The target is ferredoxin, a small iron-sulfur protein that carries electrons.

Target sequence: MSSLTCSLVKERCIACGLCAVYAPEIFDYDEEGIVLFTQEPTSTHQYIANDQYDATLKAYQKCPVRAILIEKE

The binder is an antibody Fv, with its heavy and light chains each numbered sequentially.

Starting design: VH: QVQLVESGGGVVQPGRSLRLSCAASGFSVSDVFMHWVRQAPGKGLEWVAVILPLTGKKYYTDSVKGRFTISRDNSKNTLYLQMNTLRAEDTAVYYCARYDTEEYDDGSMLLDVWGKGTTVTVSS VL: DIQMTQSPSSLSASVGDRVTITCRASQSLYTPVNWYQQKPGKAPKLLIYANDNLESGVPSRFSGSGSGTDFTLTISSLQPEDFATYYCQQSEGGSITFGGGTKVEIK

In silico complex, binder last:
Amino acid sequence: MSSLTCSLVKERCIACGLCAVYAPEIFDYDEEGIVLFTQEPTSTHQYIANDQYDATLKAYQKCPVRAILIEKE
Amino acid sequence: QVQLVESGGGVVQPGRSLRLSCAASGFSVSDVFMHWVRQAPGKGLEWVAVILPLTGKKYYTDSVKGRFTISRDNSKNTLYLQMNTLRAEDTAVYYCARYDTEEYDDGSMLLDVWGKGTTVTVSS
Amino acid sequence: DIQMTQSPSSLSASVGDRVTITCRASQSLYTPVNWYQQKPGKAPKLLIYANDNLESGVPSRFSGSGSGTDFTLTISSLQPEDFATYYCQQSEGGSITFGGGTKVEIK
Repeated sequence: MSSLTCSLVKERCIACGLCAVYAPEIFDYDEEGIVLFTQEPTSTHQYIANDQYDATLKAYQKCPVRAILIEKE
Repeated sequence: QVQLVESGGGVVQPGRSLRLSCAASGFSVSDVFMHWVRQAPGKGLEWVAVILPLTGKKYYTDSVKGRFTISRDNSKNTLYLQMNTLRAEDTAVYYCARYDTEEYDDGSMLLDVWGKGTTVTVSS
Repeated sequence: DIQMTQSPSSLSASVGDRVTITCRASQSLYTPVNWYQQKPGKAPKLLIYANDNLESGVPSRFSGSGSGTDFTLTISSLQPEDFATYYCQQSEGGSITFGGGTKVEIK
């Protein structure tokens, strides 16, 4: 059994808009374009549902500034 | 088929302006990170500016802030560098370069395609 | 800003030699480092990305390693076409900084 936890380091974000391209169910942006979680906009930590694993991993892999971090267990 | 071709370089006096163009083919400039990088004669590479995909946010190296503007025209698939108040230290070969995140799972900003460069000489 | 101190600035080597080029970042990096090769009169080309991945078409004699502050480009057996200038590059915060370059010359 594995789970995916995603964390945001918002101070690294450069507002490129790519996160929601890859994982639209997980990521959204504040008014300045800084990444946040769609379902929990004030949180910097979220468990990721199994059907969102691949999309979330892709957003993590594509973020050029490491503003998205992941942990598998 | 992916190609970048710079133009607009020349010899200009200090304090004048130039506009560089970078025509792209084989991809859309709005879908990727587009950069300007320069190289003074006999010197190393210096990053100048980036325009981000989607949002179009712009970032510059400190020495050009307030003088240079990066932009793109999506209908012409062209990147620009407007260079105002040129100085002797701006003399360089100017390259445009791209980073296409679709091609890499790298977590950094790399420059995968470069143009051939255009030369700007700022001299009295 | 993050400085990338690249060493040596130049070196002379013979075909077949093992060549090592280093970059040191002024602070520990969360983003990986990339390497470029530039021949005289040509644009740079991507060689190594994400610390240790070879770009398509790059010979396996090239390798990269490192993390944190210290990064290395190695050429295991230098070939005539490898005489060029090499640059490391970091991209923390969306700003790009290149190392000062290492010119690899024939003995």

The site on the target centres on two stretches, Arg12 to Tyr22 and Lys58 to Arg66, where largely nonpolar loop residues lie beside basic side chains. Every structure and binding change here comes from a computational model, and none is measured. Each variant is compared with the incumbent, the best design so far.

If the starting design acquires heavy p.Lys57Glu + p.Ser108Gly, which way does predicted binding move?

Result: Downward, most likely. Heavy Lys57, in CDR-H2, grazes target Ile14, Ala15 and Glu32, and glutamate keeps only the first two. Reversing the charge near acidic Glu32 may be unfavorable. In CDR-H3, Gly108 still brushes target Pro64 but loses serine's faint touch on Cys63.

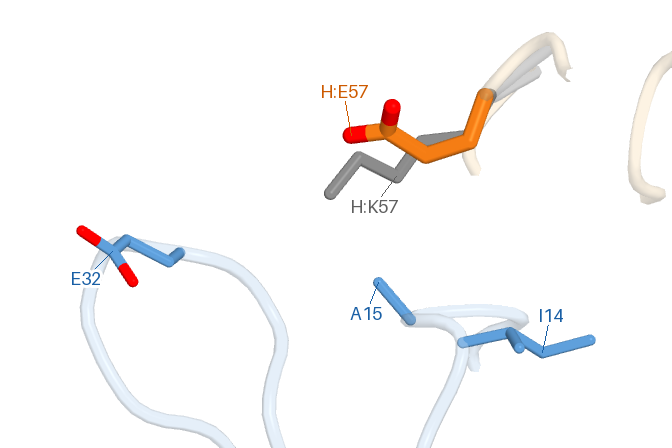
Heavy p.Lys57Glu near target Ile14, Ala15 and Glu32, with the old side chain gray, the new one orange and target residues blue. Here and below, any dashes link polar atoms that lie close in one sampled model; some don't hold up in repeat predictions, and the text doesn't count them.

Before heavy p.Leu52Tyr + p.Tyr59Phe goes on the order sheet, is it expected to hurt binding?

Result: Yes, predicted binding suffers. In CDR-H2, Tyr52 adds target Ala15 to leucine's contacts with Ile14 and Cys16. Phe59, lacking a hydroxyl, loses the hydrogen bond to the target Ile14 backbone, and its packing too. Heavy Thr55 lets go of target Ala15 and Cys16, and heavy Leu54 of Leu18, suggesting an unsettled loop.

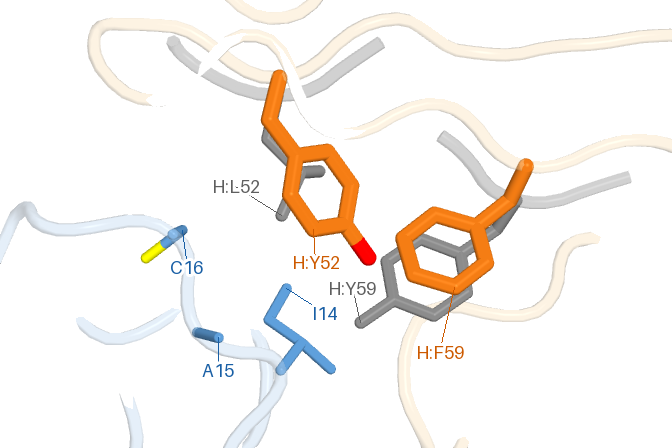
Heavy p.Leu52Tyr + p.Tyr59Phe with target Ile14, Ala15 and Cys16.

Relative to the incumbent, is heavy p.Thr101Ala + p.Gly107Lys modelled as tighter or looser?

Result: Looser. In CDR-H3, Ala101 keeps the backbone hydrogen bond to target Lys62 but no longer reaches Leu18. Lys107 trades glycine's backbone bond to target Arg66 for packing against Tyr60, Gln61 and Arg66. Either the lost nonpolar contact or a positive charge on this basic surface could be costly.

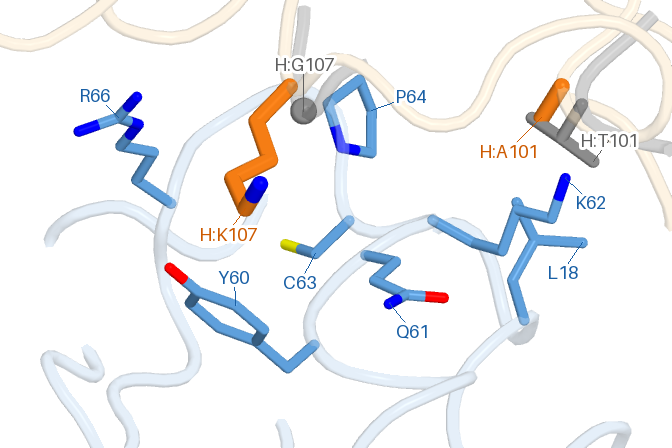
Heavy p.Thr101Ala + p.Gly107Lys with target Leu18, Tyr60, Gln61, Lys62 and Arg66.

Suppose the incumbent takes heavy p.Phe33Asn + light p.Tyr30Leu: where does computed binding go?

Result: Sharply downward. Heavy Phe33, in CDR-H1, covers target Cys16, Leu18 and Pro64, while light Tyr30, in CDR-L1, rests against Arg12. The variant cannot be placed reliably, so its contacts are unknown. Small, polar asparagine is plausibly a poor cover for that nonpolar patch.

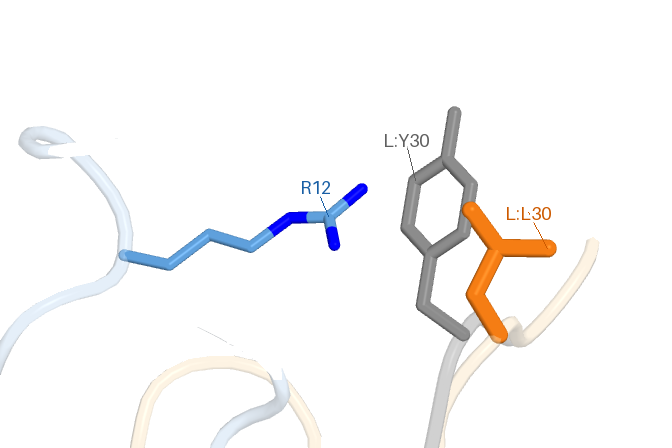
Light p.Tyr30Leu near target Arg12, with the variant overlaid on the earlier design's pose.

Would ordering heavy p.Tyr59Ala + light p.Thr31Glu mean giving up predicted binding?

Result: Yes, a great deal. Light Thr31, in CDR-L1, lies against target Arg66; glutamate adds a salt bridge, a hydrogen bond to that residue's backbone and packing on Val65. Heavy Ala59, however, loses both tyrosine's packing and its hydrogen bond at target Ile14, a loss that may outweigh the new charge pair.

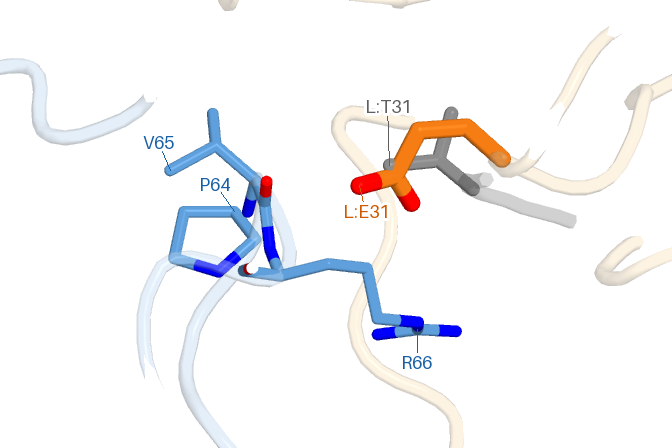
Light p.Thr31Glu with target Pro64, Val65 and Arg66.

Is the heavy p.Tyr99Ser + light p.Thr31Gln variant predicted to bind more tightly or more loosely?

Result: More loosely. Light Gln31 extends threonine's packing to target Val65 and hydrogen-bonds to Arg66 and the Pro64 backbone. In CDR-H3, Ser99 gives up only a glancing contact with target Pro64. The contacts do not explain the decline, though the tyrosine ring might support its own loop.

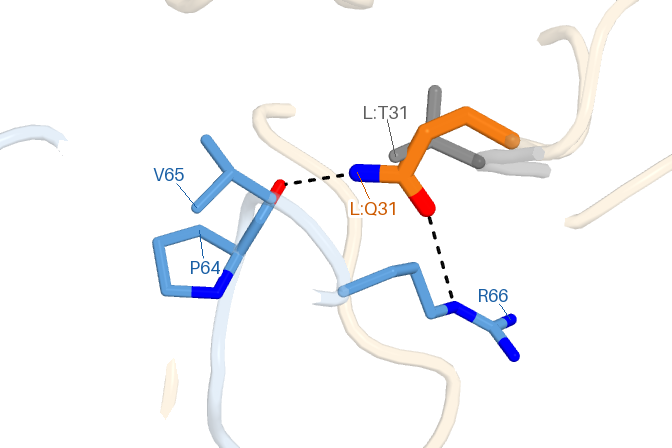
Light p.Thr31Gln with target Pro64, Val65 and Arg66.

With heavy p.Pro53Tyr + p.Glu103Gln added, which direction does modelled binding take?

Result: Upward, and both changes enter the incumbent. In CDR-H2, Pro53 packs against target Leu18, which Tyr53 only skims. Position 103, in CDR-H3, makes no lasting contact as either residue. The gain has no evident source in the contacts.

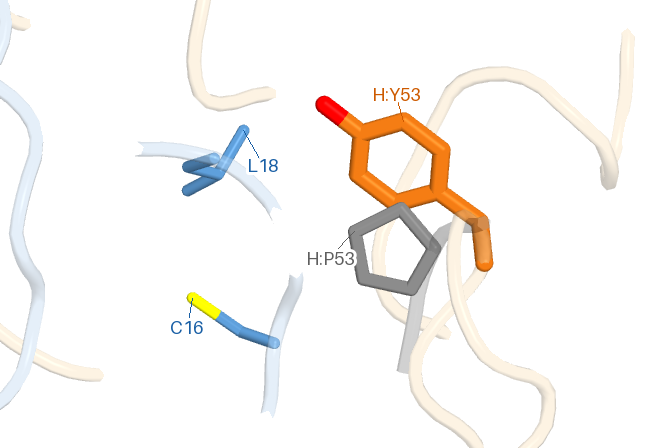
Heavy p.Pro53Tyr near target Cys16 and Leu18.

Before heavy p.Leu52Asp + light p.Thr31Asn is ordered, should we expect it to harm binding?

Result: Yes, severely, by the prediction. In the incumbent, heavy Leu52 sits against target Ile14 and Cys16, and light Thr31 against Val65 and Arg66. No trustworthy arrangement emerges for the variant. Burying aspartate's charge against nonpolar residues is a likely problem, though the asparagine may contribute.

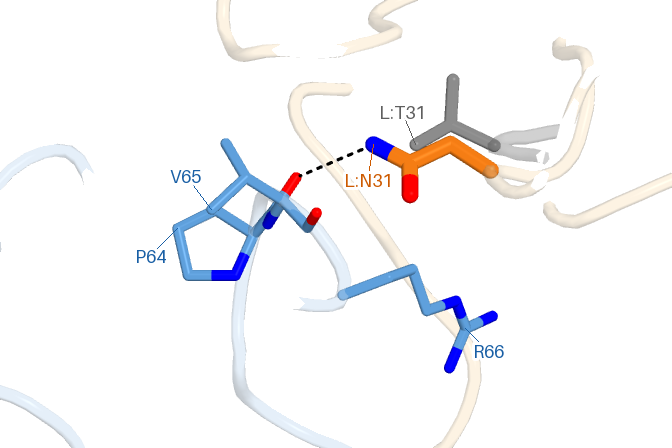
Light p.Thr31Asn with target Pro64, Val65 and Arg66.

Next to the incumbent, is heavy p.Tyr59Phe + light p.Gly94Val a tighter or looser predicted binder?

Result: Looser. Heavy Phe59 keeps its ring against target Ile14 this time but cannot form the backbone hydrogen bond. In CDR-L3, Val94 packs on Ile14, where glycine merely brushes Ile14 and Val65. Each variant lacking the Tyr59 hydroxyl fares worse, which suggests that its bond matters.

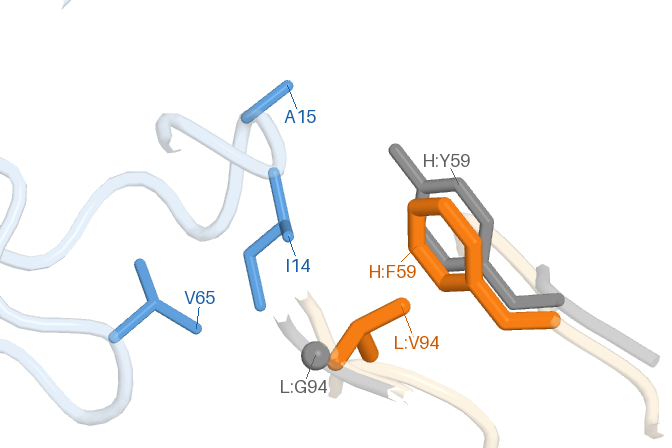
Heavy p.Tyr59Phe + light p.Gly94Val with target Ile14, Ala15 and Val65.

If the incumbent gains heavy p.Ser108Trp + light p.Tyr30Gln, how does computed binding shift?

Result: Downward. Heavy Trp108 reaches target Val65 and Arg66, where serine just grazes Pro64, and heavy Asp106 gains a salt bridge to Arg66. But light Gln30 keeps only Arg12 of tyrosine's contacts with target Arg12 and Arg66, and light Thr31 loses Val65 and Arg66. The bulky tryptophan may be displacing CDR-L1.

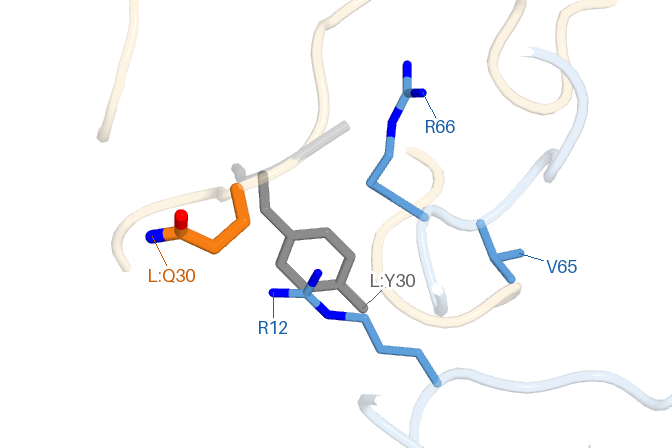
Light p.Tyr30Gln with target Arg12, Val65 and Arg66.

Would putting heavy p.Asp106Ser + light p.Ile96Leu on the order sheet cost predicted binding?

Result: No, the pair is expected to help, and it joins the incumbent. Heavy Ser106, like the aspartate, only skirts target Gln61 and Arg66. Light position 96, in CDR-L3, has no stable contact either way, and heavy Phe33 even loses its packing on target Cys16. The contacts leave this gain unexplained.

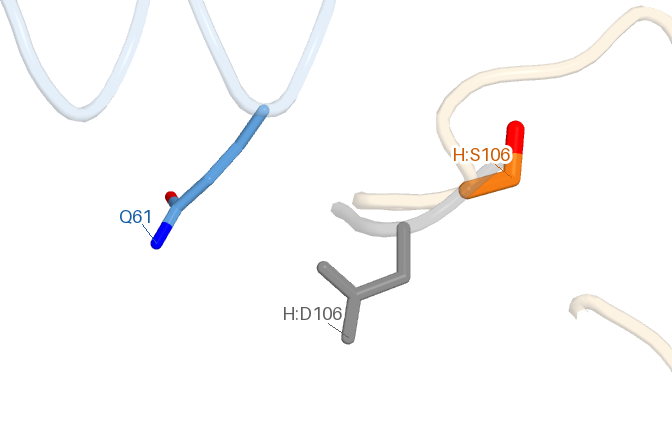
Heavy p.Asp106Ser near target Gln61.

Does heavy p.Leu52Ile + light p.Ser91Leu model as tighter or looser than the incumbent?

Result: Looser. Heavy Ile52 retains target Ile14 and Cys16, and light Leu91, in CDR-L3, turns serine's slight touch on Val65 into packing. Heavy Phe33 gains target Cys16 and Leu18, but heavy Thr101 loses Leu18 and heavy Glu102 its backbone bond to Lys62. Added bulk or altered branching may shift CDR-H3.

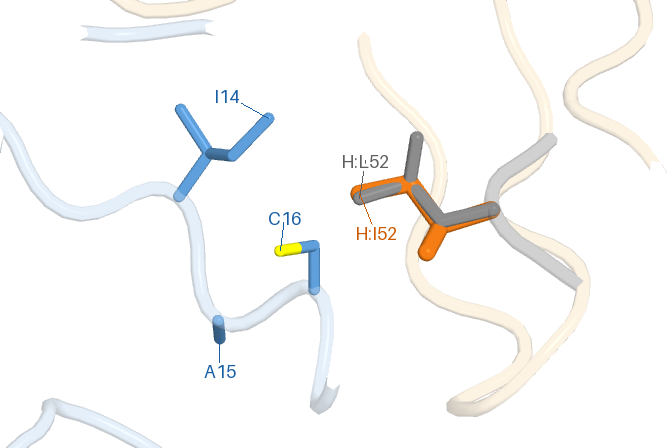
Heavy p.Leu52Ile with target Ile14, Ala15 and Cys16.

Imagine the incumbent with heavy p.Ser106Pro + light p.Tyr30Ile: where does predicted binding head?

Result: Downward. Heavy Pro106 remains marginal to target Gln61 and Arg66, and light Ile30 packs against Arg12 and Arg66 as tyrosine does. The contacts offer no clear cause. Proline may constrain CDR-H3, or an aromatic face may suit the arginines better.

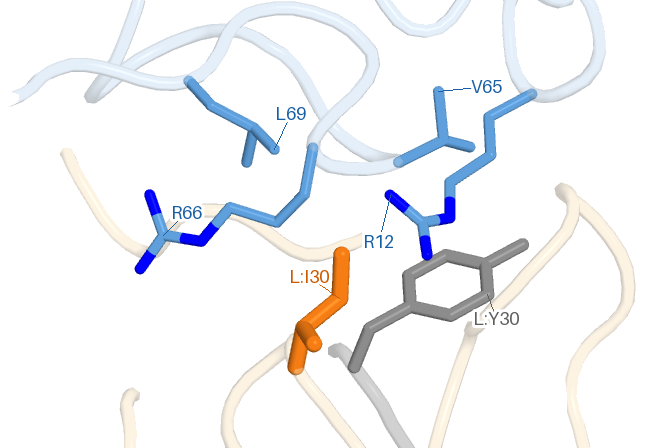
Light p.Tyr30Ile with target Arg12, Val65 and Arg66.

Before ordering heavy p.Val32Ala + p.Gly107Gln, should we expect weaker binding?

Result: No, predicted binding improves, and the incumbent takes both changes. Heavy Gln107 keeps glycine's current backbone-to-backbone bond with target Gln61, adds a hydrogen bond to the Tyr60 backbone and packs against Tyr60, Gln61 and Arg66. Light Tyr30 swaps packing on Arg66 for a backbone hydrogen bond. Glutamine plausibly offers lysine's reach without its charge, although heavy position 32, in CDR-H1 and without steady contact before or after, could contribute indirectly.

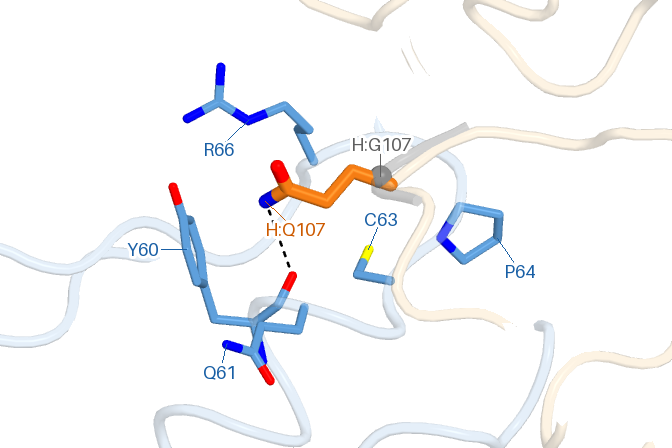
Heavy p.Gly107Gln with target Tyr60, Gln61, Cys63, Pro64 and Arg66.

Against the incumbent, is heavy p.Phe33Met + light p.Tyr30Gln computed to be tighter or looser?

Result: Looser. Heavy Phe33 packs against target Cys16 and Pro64, whereas Met33 only brushes these and Leu18. Light Gln30 preserves tyrosine's contacts with target Arg12 and Arg66. The visible loss is thus at heavy 33, where a flat ring may fit better than a flexible chain.

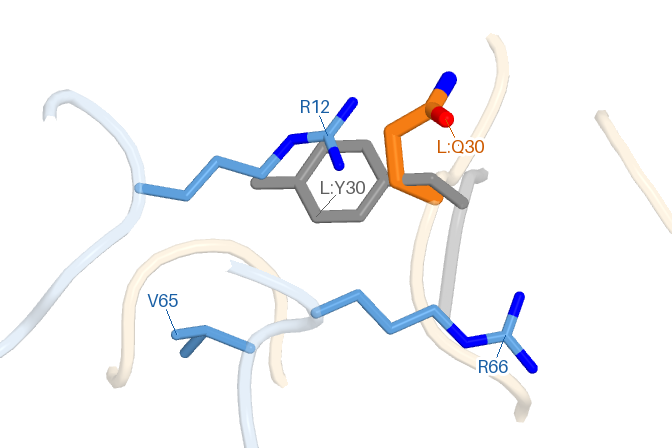
Light p.Tyr30Gln with target Arg12, Val65 and Arg66.

The best design overall carries heavy p.Val32Ala + p.Pro53Tyr + p.Glu103Gln + p.Asp106Ser + p.Gly107Gln and light p.Ile96Leu. It is predicted to bind far better than the start, with a confidently modelled interface.

Final design: VH: QVQLVESGGGVVQPGRSLRLSCAASGFSVSDAFMHWVRQAPGKGLEWVAVILYLTGKKYYTDSVKGRFTISRDNSKNTLYLQMNTLRAEDTAVYYCARYDTEQYDSQSMLLDVWGKGTTVTVSS VL: DIQMTQSPSSLSASVGDRVTITCRASQSLYTPVNWYQQKPGKAPKLLIYANDNLESGVPSRFSGSGSGTDFTLTISSLQPEDFATYYCQQSEGGSLTFGGGTKVEIK

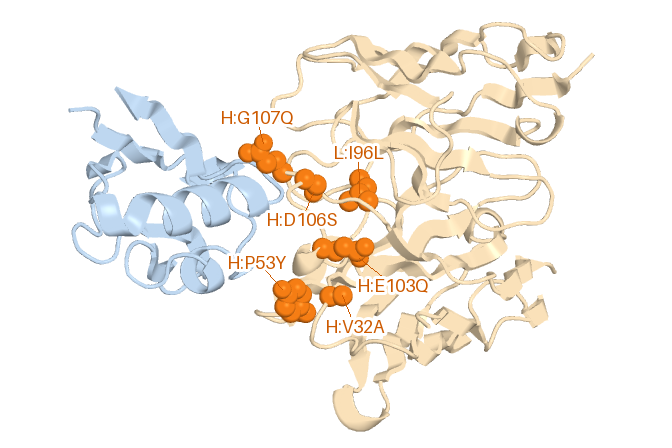
The whole final complex, with the target pale blue, the binder pale orange and side chains differing from the start as orange spheres.

What does this target want from a binder? Every variant pairs two changes, so preferences at single positions are inferences. Over the nonpolar patch of target Ile14, Cys16, Leu18 and Pro64, the predictions favor an aromatic ring at heavy 33 and leucines at heavy 52 and 54. They also favor hydroxyl-bearing side chains that reach the target's backbone, with heavy Tyr59 bonding to Ile14 and heavy Thr55 to Ala15.

On the basic side, they favor a CDR-H3 whose backbone bonds to target Lys62 at heavy 101, 102 and 104. Heavy Thr101 also covers Leu18, acidic heavy Asp105 pairs with Lys58 and Lys62, and a long, neutral glutamine at heavy 107 meets Tyr60, Gln61 and Arg66. Light Tyr30 and Thr31 hold the edge at target Arg12, Val65 and Arg66.

The predictions argue against small polar or charged residues on the nonpolar patch, removing the heavy Tyr59 hydroxyl, placing lysine at heavy 107 or tryptophan at heavy 108, and replacing light Tyr30. Extra contacts alone are a poor guide, since several variants gain them and still lose predicted binding.